Interviewer: The target is an HTH arsR-type domain-containing protein from unclassified Rathayibacter.
Target sequence: MTTRDSFELPDDVLAASDAFGNRVRLAIIDFLVQSGPSTRGAIASALSVNLKTLQFHLAGLRSLGILRVRALQASTGDWHRQEYVLDRARLDVLVLALQEWSAPPQS
Starting binder: NNILELIKEVKRIFLEIYREEEENGDEGESREERLFRIFSKLYDRARPIFRAAGFSEEEFENIFDEVWDELMKLI
Structures and outcomes alike are computed: each verdict on binding rests on how the interface looks in a predicted structure, not on a measurement. Round one, a quick sanity check on p.Phe39Trp with p.Phe64Tyr: gain, loss or wash?

Designer: Loss, by prediction, and a large one. In the baseline, the binder's Phe39, on helix 2, lies against the target's Lys52, Gln55 and Phe56. Phe64, on helix 3, only grazes Gln55. With both substitutions the model finds no docking it trusts, so there are no new contacts to read. Tryptophan is bulkier than phenylalanine and may not fit the same space, but the pair can't be separated.

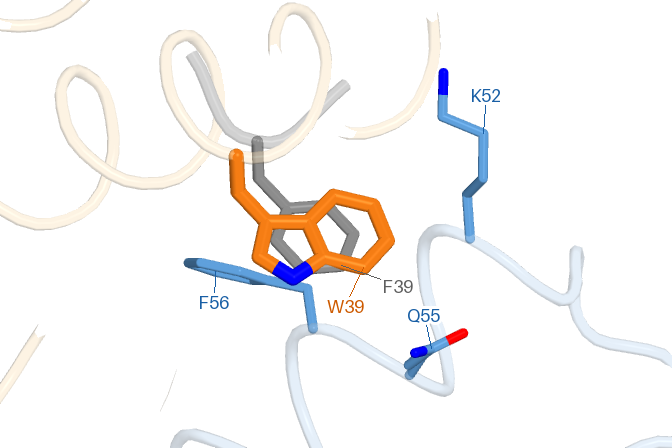
p.Phe39Trp near the target's Lys52, Gln55 and Phe56, with the old side chain in gray, the new one in orange and the target's residues in blue. Dashes in these pictures mark polar contacts in a single prediction; the text follows the consensus of the predictions, so the two can differ.

Interviewer: The starting design stays the baseline, then. Were the binder to carry p.Tyr43Glu and p.Asp65Gln, how would it fare against the target?

Designer: Likely far worse than the baseline. Tyr43, on helix 2, rests on the target's Lys52. Asp65, on helix 3, forms salt bridges with Arg40 and Arg62, hydrogen-bonds to Gln55 and Tyr84, and also packs against Gln55. The predicted docking falls apart with the two changes. Glutamine is neutral, so it can't keep those salt bridges, which is a plausible cause. A glutamate near Lys52 looks harmless on charge alone, yet its share of the loss is unknown.

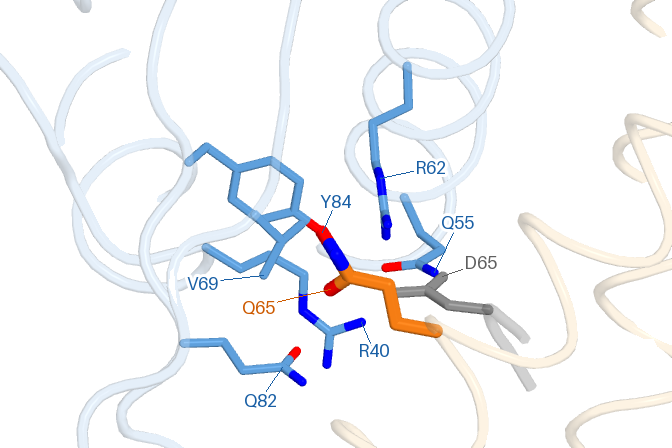
p.Asp65Gln with the target's Arg40, Gln55, Arg62, Val69, Gln82 and Tyr84.

Interviewer: Same baseline. With p.Tyr43Phe and p.Ile75Val, does the binder attach to the target better than before?

Designer: No, it is predicted to attach much less well. Phenylalanine keeps Tyr43's ring but drops its hydroxyl, while Ile75, at the binder's tail end, has no steady contact with the target to lose. Once again the model can't place the binder with confidence. The baseline shows Tyr43 only packing on Lys52, which a phenylalanine might also do, so the contacts don't explain a loss of this size.

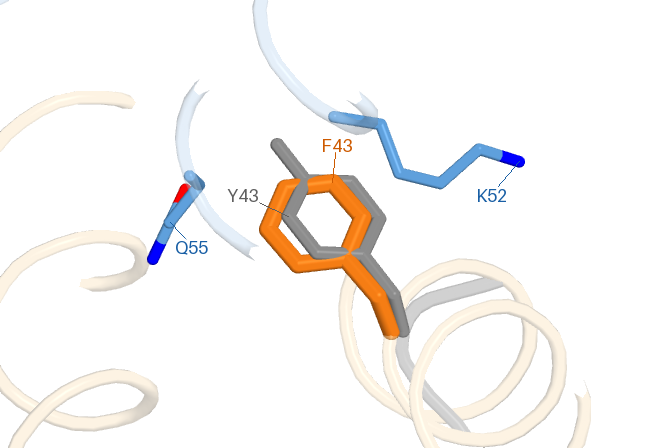
p.Tyr43Phe laid onto the earlier design's pose, beside the target's Lys52 and Gln55.

Interviewer: Still the starting design. Next is a single substitution, p.Asp44Asn: gain, loss or wash?

Designer: Loss, as modelled, and a large one. Asp44, on helix 2, makes a salt bridge with the target's Lys52. Asparagine is nearly the same size but carries no charge, so that attraction goes, and with it any dependable docking. Because nothing else changes, this round ties the predicted loss to position 44, and the missing negative charge is the likeliest reason.

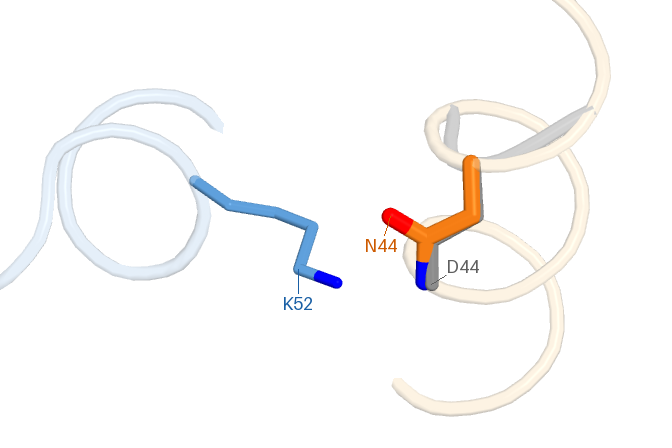
p.Asp44Asn laid onto the earlier design's pose, facing the target's Lys52.

Interviewer: On the same baseline, were the binder to carry p.Asp65Glu, how would it compare?

Designer: Likely better than the baseline, by a plain margin, so Glu65 is carried forward. It keeps the predicted salt bridges with the target's Arg40 and Arg62 and the hydrogen bond to Tyr84. It gives up its contacts with Gln55 but now packs on Arg62 and Tyr84. Glutamate has the same charge as aspartate on a longer side chain, which may suit this arginine-rich patch better.

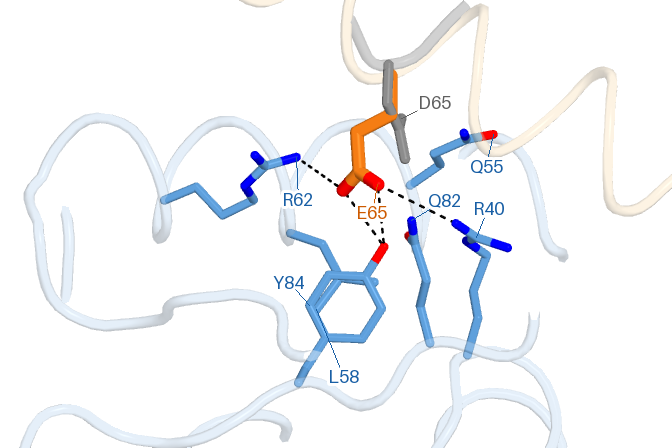
p.Asp65Glu among the target's Arg40, Gln55, Leu58, Arg62, Gln82 and Tyr84.

Interviewer: With Glu65 in the baseline, take p.Phe39Met and p.Trp68Val. Does the binder attach better than before?

Designer: No, it is expected to attach less well, though the docking holds. Met39 touches only the target's Phe56, where Phe39 also reached Lys52 and Gln55. On helix 3, Trp68 packed on Phe56, while Val68 meets Ala59 instead. Phe64 picks up Gln55, and Glu65 stops packing on Arg62. Two aromatic side chains give way to non-aromatic ones, which probably weakens the hold around Phe56, but the round can't say which matters more.

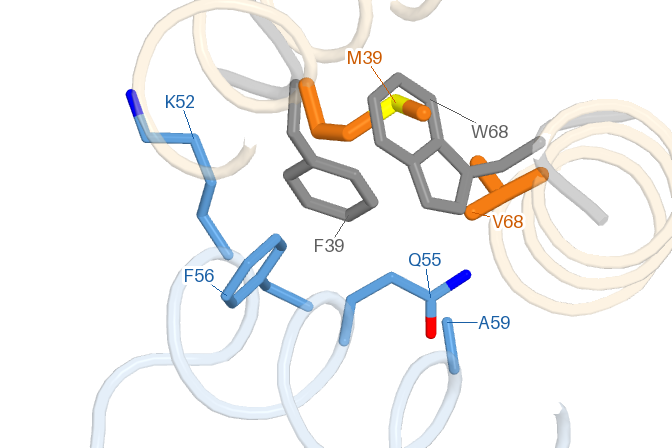
p.Phe39Met and p.Trp68Val with the target's Lys52, Gln55, Phe56 and Ala59.

Interviewer: The baseline is unchanged. Quick check on p.Glu61Gln with p.Asp69Asn, both on helix 3: gain, loss or wash?

Designer: A predicted gain, and a plain one; both are kept. Glu61 had a salt bridge with the target's Arg40, which Gln61 replaces with a hydrogen bond. The residue still packs on Arg40, adds Gln55, and keeps its own backbone's hydrogen bond to Gln55. Asp69 loses its salt bridge with Arg62, and Asn69 only brushes Ala59 and Arg62. Elsewhere, Glu59 now packs on Trp79. Two salt bridges go and the prediction still improves, which the contacts don't fully explain.

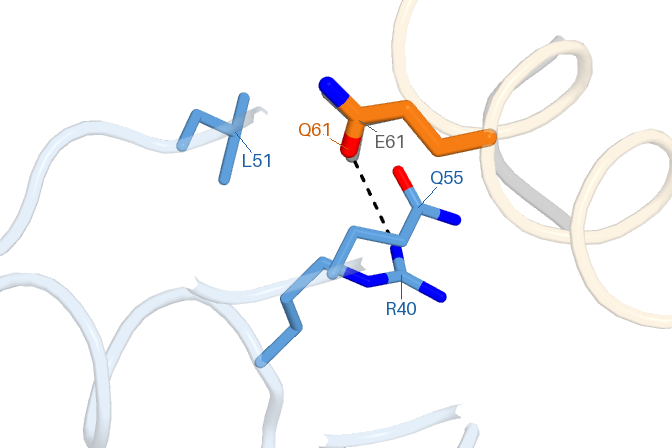
p.Glu61Gln next to the target's Arg40, Leu51 and Gln55.

Interviewer: So Gln61 and Asn69 join Glu65. Were the binder also to carry p.Glu32Met and p.Val67Thr, how would it fare?

Designer: Likely better than the baseline, again plainly, and both stay. Glu32, on helix 2, hydrogen-bonds to the target's Asn22 and packs on Phe56. Met32 loses the hydrogen bond but packs on Asn22, Arg25 and Phe56. Position 67, on helix 3, has no steady contact before or after. A greasy methionine probably suits Phe56 better than a charged glutamate, though the substitutions were not tried apart.

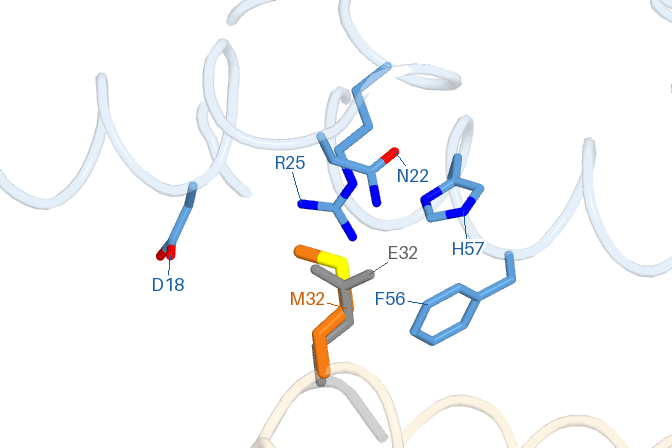
p.Glu32Met with the target's Asp18, Asn22, Arg25, Phe56 and His57.

Interviewer: With Met32 and Thr67 on board, does p.Phe36Tyr help the binder attach?

Designer: No, it is predicted to attach about as before, so Phe36 remains. This helix 2 residue packs on the target's Thr53 and Phe56. Tyr36 does the same and adds a hydrogen bond to Thr53. The ring is preserved, and the extra polar contact doesn't appear to buy anything overall.

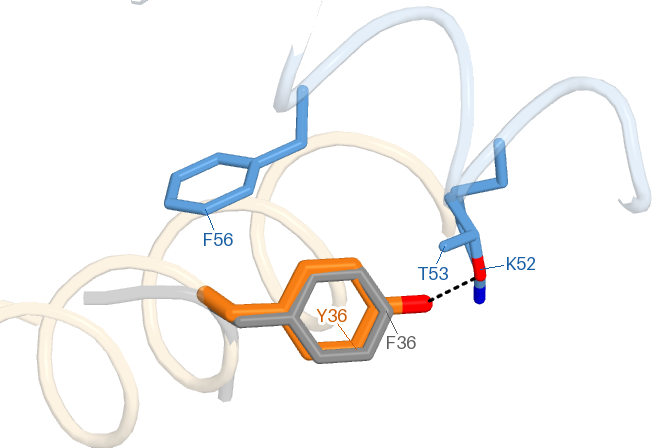
p.Phe36Tyr beside the target's Lys52, Thr53 and Phe56.

Interviewer: Same baseline, now p.Ser40Asp with p.Glu65Lys: gain, loss or wash?

Designer: Loss, according to the model, and a large one. Ser40, on helix 2, hydrogen-bonds to the target's Lys52. Glu65 holds salt bridges with Arg40 and Arg62, hydrogen-bonds to Gln55 and Tyr84, and packs on Gln55, Ala59 and Tyr84. No credible docking survives. A lysine at 65 sets positive charge against two arginines, so repulsion is a likely contributor. What Asp40 does by itself stays open.

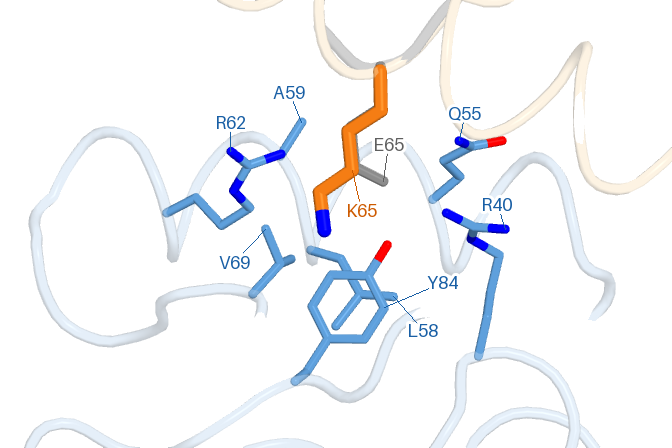
p.Glu65Lys laid onto the earlier design's pose, among the target's Arg40, Gln55, Leu58, Ala59, Arg62, Val69 and Tyr84.

Interviewer: Keeping the baseline, were the binder to carry p.Ser56Lys and p.Glu59Ala, how would it do?

Designer: Likely far worse than the baseline. Residue 56 sits in a loop and has no steady contact with the target either way. Glu59, on helix 3, packs on His80, and the much smaller Ala59 reaches nothing. The binder also settles in a different predicted pose, so more has changed than one lost contact. Why it moves isn't clear from the contacts, nor is which substitution is responsible.

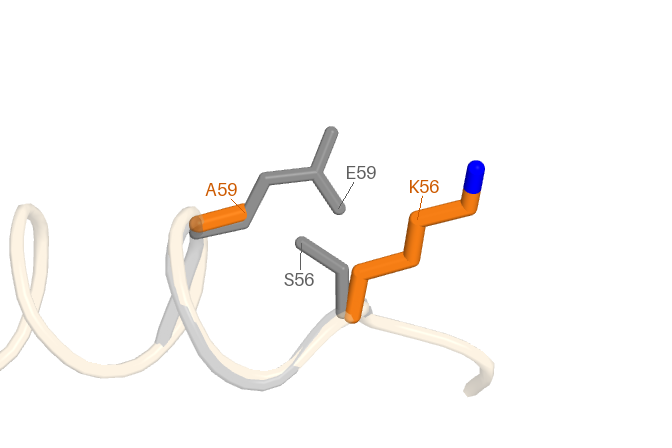
p.Glu59Ala and p.Ser56Lys, with the old binder laid onto the new pose and no target residue close enough to draw.

Interviewer: Back to the same baseline and one substitution, p.Leu35Pro. Does the binder attach better?

Designer: No, the prediction has it attaching far less well. Leu35 lies on helix 2 and packs on the target's Phe56. With proline there, the model has no reliable placement. Proline is a poor fit within a helix, so the likely trouble is damage to the helix that carries many of the contacts, beyond the leucine itself.

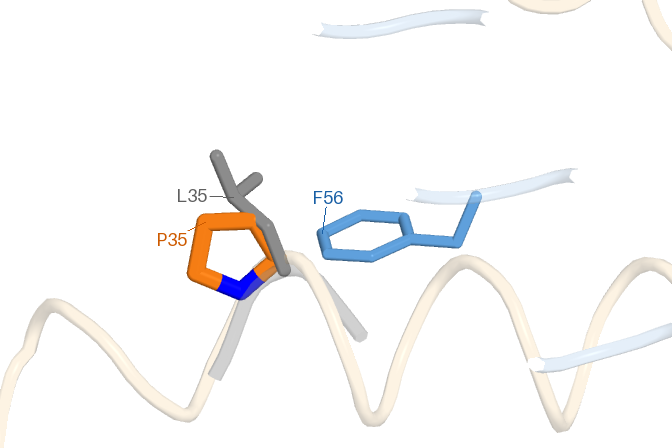
p.Leu35Pro laid onto the earlier design's pose, near the target's Phe56.

Interviewer: Baseline unchanged. What about p.Glu58Lys with p.Asn62Lys: gain, loss or wash?

Designer: A large loss, by prediction. Both residues are on helix 3. Glu58 forms a salt bridge with the target's Arg40 and packs on His80 and Arg81. Asn62 hydrogen-bonds to Arg40 and to the backbone of His80, and packs on Gln82. With two lysines, the docking can't be trusted. Adding positive charge beside Arg40 and Arg81 probably works against binding, but the blame can't be divided.

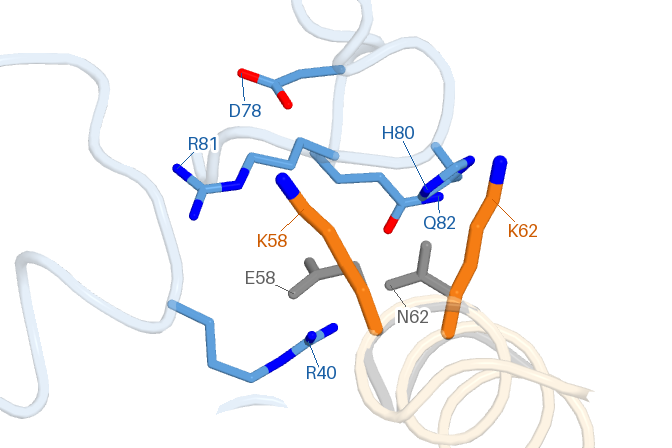
p.Glu58Lys and p.Asn62Lys laid onto the earlier design's pose, with the target's Arg40, Asp78, His80, Arg81 and Gln82.

Interviewer: Again from that baseline, were the binder to carry p.Phe36Tyr and p.Asn62Thr, how would it compare?

Designer: Likely on par with the baseline, so neither is adopted. Tyr36 hydrogen-bonds to the target's Thr53 and still packs on Phe56. Thr62 loses the hydrogen bond to Arg40 and the packing on Gln82, but keeps the one to His80's backbone and packs on Trp79 and His80. Trp68 no longer packs on Phe56. Threonine is small and polar like asparagine, which may be why the swap is tolerated.

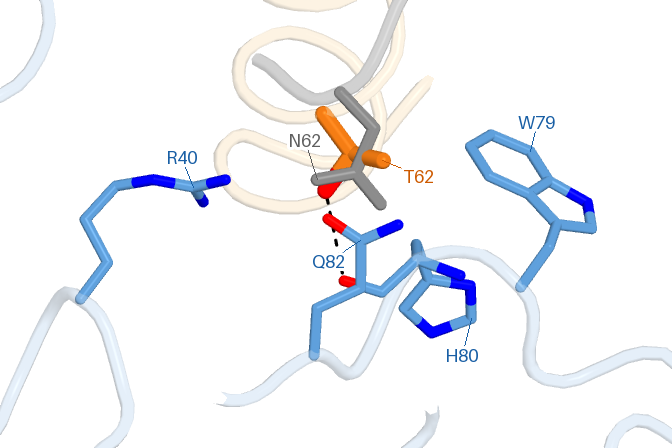
p.Asn62Thr with the target's Arg40, Trp79, His80 and Gln82.

Interviewer: And p.Phe36Tyr with p.Gln61Leu, on the same baseline: does the binder attach better?

Designer: No, about as before, as far as the model can tell, and the baseline stands. Leu61 can't keep the side chain's hydrogen bond to the target's Arg40. It still packs on Arg40, Leu51 and Gln55, and its backbone still bonds to Gln55. Tyr36 behaves as in the previous round. Met32 gains Asp18 and Asn69 bonds to Ala59's backbone, while Glu65 loses its salt bridge with Arg40 and its packing on Gln55, and Trp68 loses Phe56. The gains and losses seem to offset one another.

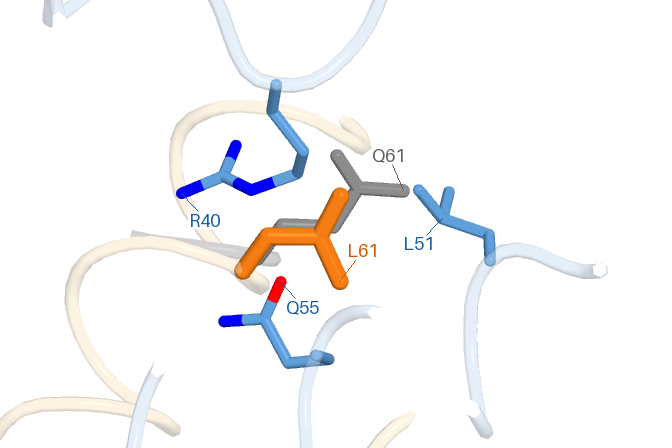
p.Gln61Leu beside the target's Arg40, Leu51 and Gln55.

Interviewer: One more pairing on that baseline, p.Tyr43Phe with p.Glu65Asp: gain, loss or wash?

Designer: Loss, in the predictions, and a large one. Tyr43 packs on the target's Lys52, and Glu65 has its full set of contacts with Arg40, Arg62, Gln55, Ala59 and Tyr84. The model loses its confident docking. Aspartate keeps the charge but is shorter, so it may reach these partners less well. The missing hydroxyl at 43 could matter too, and this round doesn't separate them.

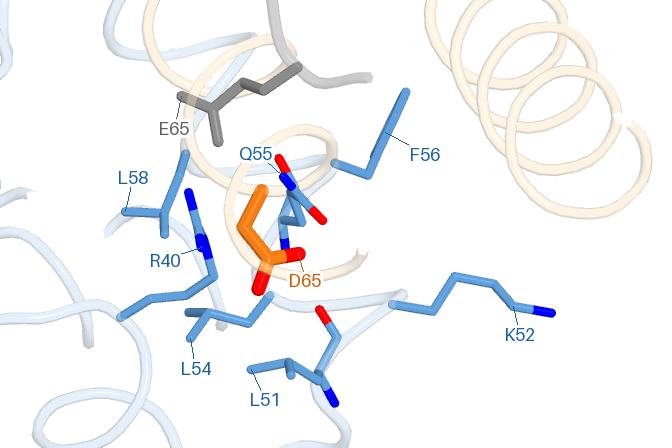
p.Glu65Asp laid onto the earlier design's pose, near the target's Arg40, Leu51, Lys52, Leu54, Gln55, Phe56 and Leu58.

Interviewer: Which design stands as the overall best?

Designer: The one carrying p.Glu32Met, p.Glu61Gln, p.Asp65Glu, p.Val67Thr and p.Asp69Asn, predicted to be far better than the start.
Final design: NNILELIKEVKRIFLEIYREEEENGDEGESRMERLFRIFSKLYDRARPIFRAAGFSEEEFQNIFEETWNELMKLI

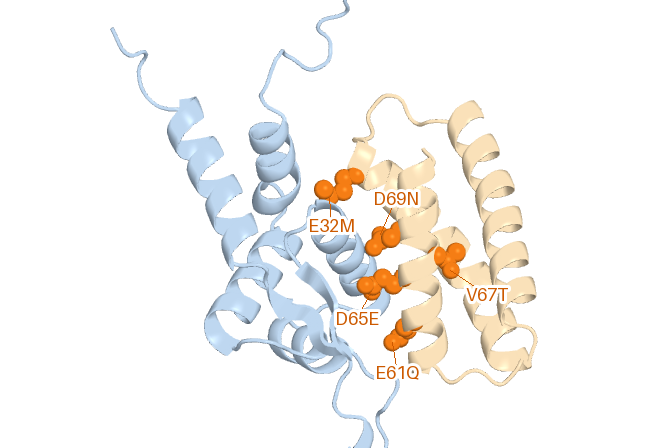
The whole final complex, with the target in pale blue, the binder in pale orange and the side chains that differ from the start as orange spheres.

Interviewer: So what does this target want from a binder?

Designer: The predictions favor two helices with different jobs. Helix 2 covers the target's Phe56 and Lys52. It wants greasy side chains at 32, 35, 36 and 39: methionine at 32 comes with a gain, though alongside another change, and 36 accepts phenylalanine or tyrosine. At 39, phenylalanine outdoes tryptophan and methionine, each tested in a pair. Position 44 needs its negative charge for Lys52, the clearest single result on this helix besides the harm from proline at 35. Tyr43 is best left alone, since every pair that changes it fails, though none isolates it.

Helix 3 faces Arg40 and Arg62. Position 65 wants a long acid: glutamate beats aspartate when tested alone, and the pairs that bring in glutamine or lysine fare badly. Not every acid is needed, since glutamine at 61 and asparagine at 69 arrive together with a gain, and leucine at 61 is tolerated. Position 62 seems to accept a small polar residue. Keeping glutamate at 58 and 59 looks prudent, though neither is tested alone. Above all, avoid lysines facing those arginines, neutralizing Asp44, and proline inside the helix.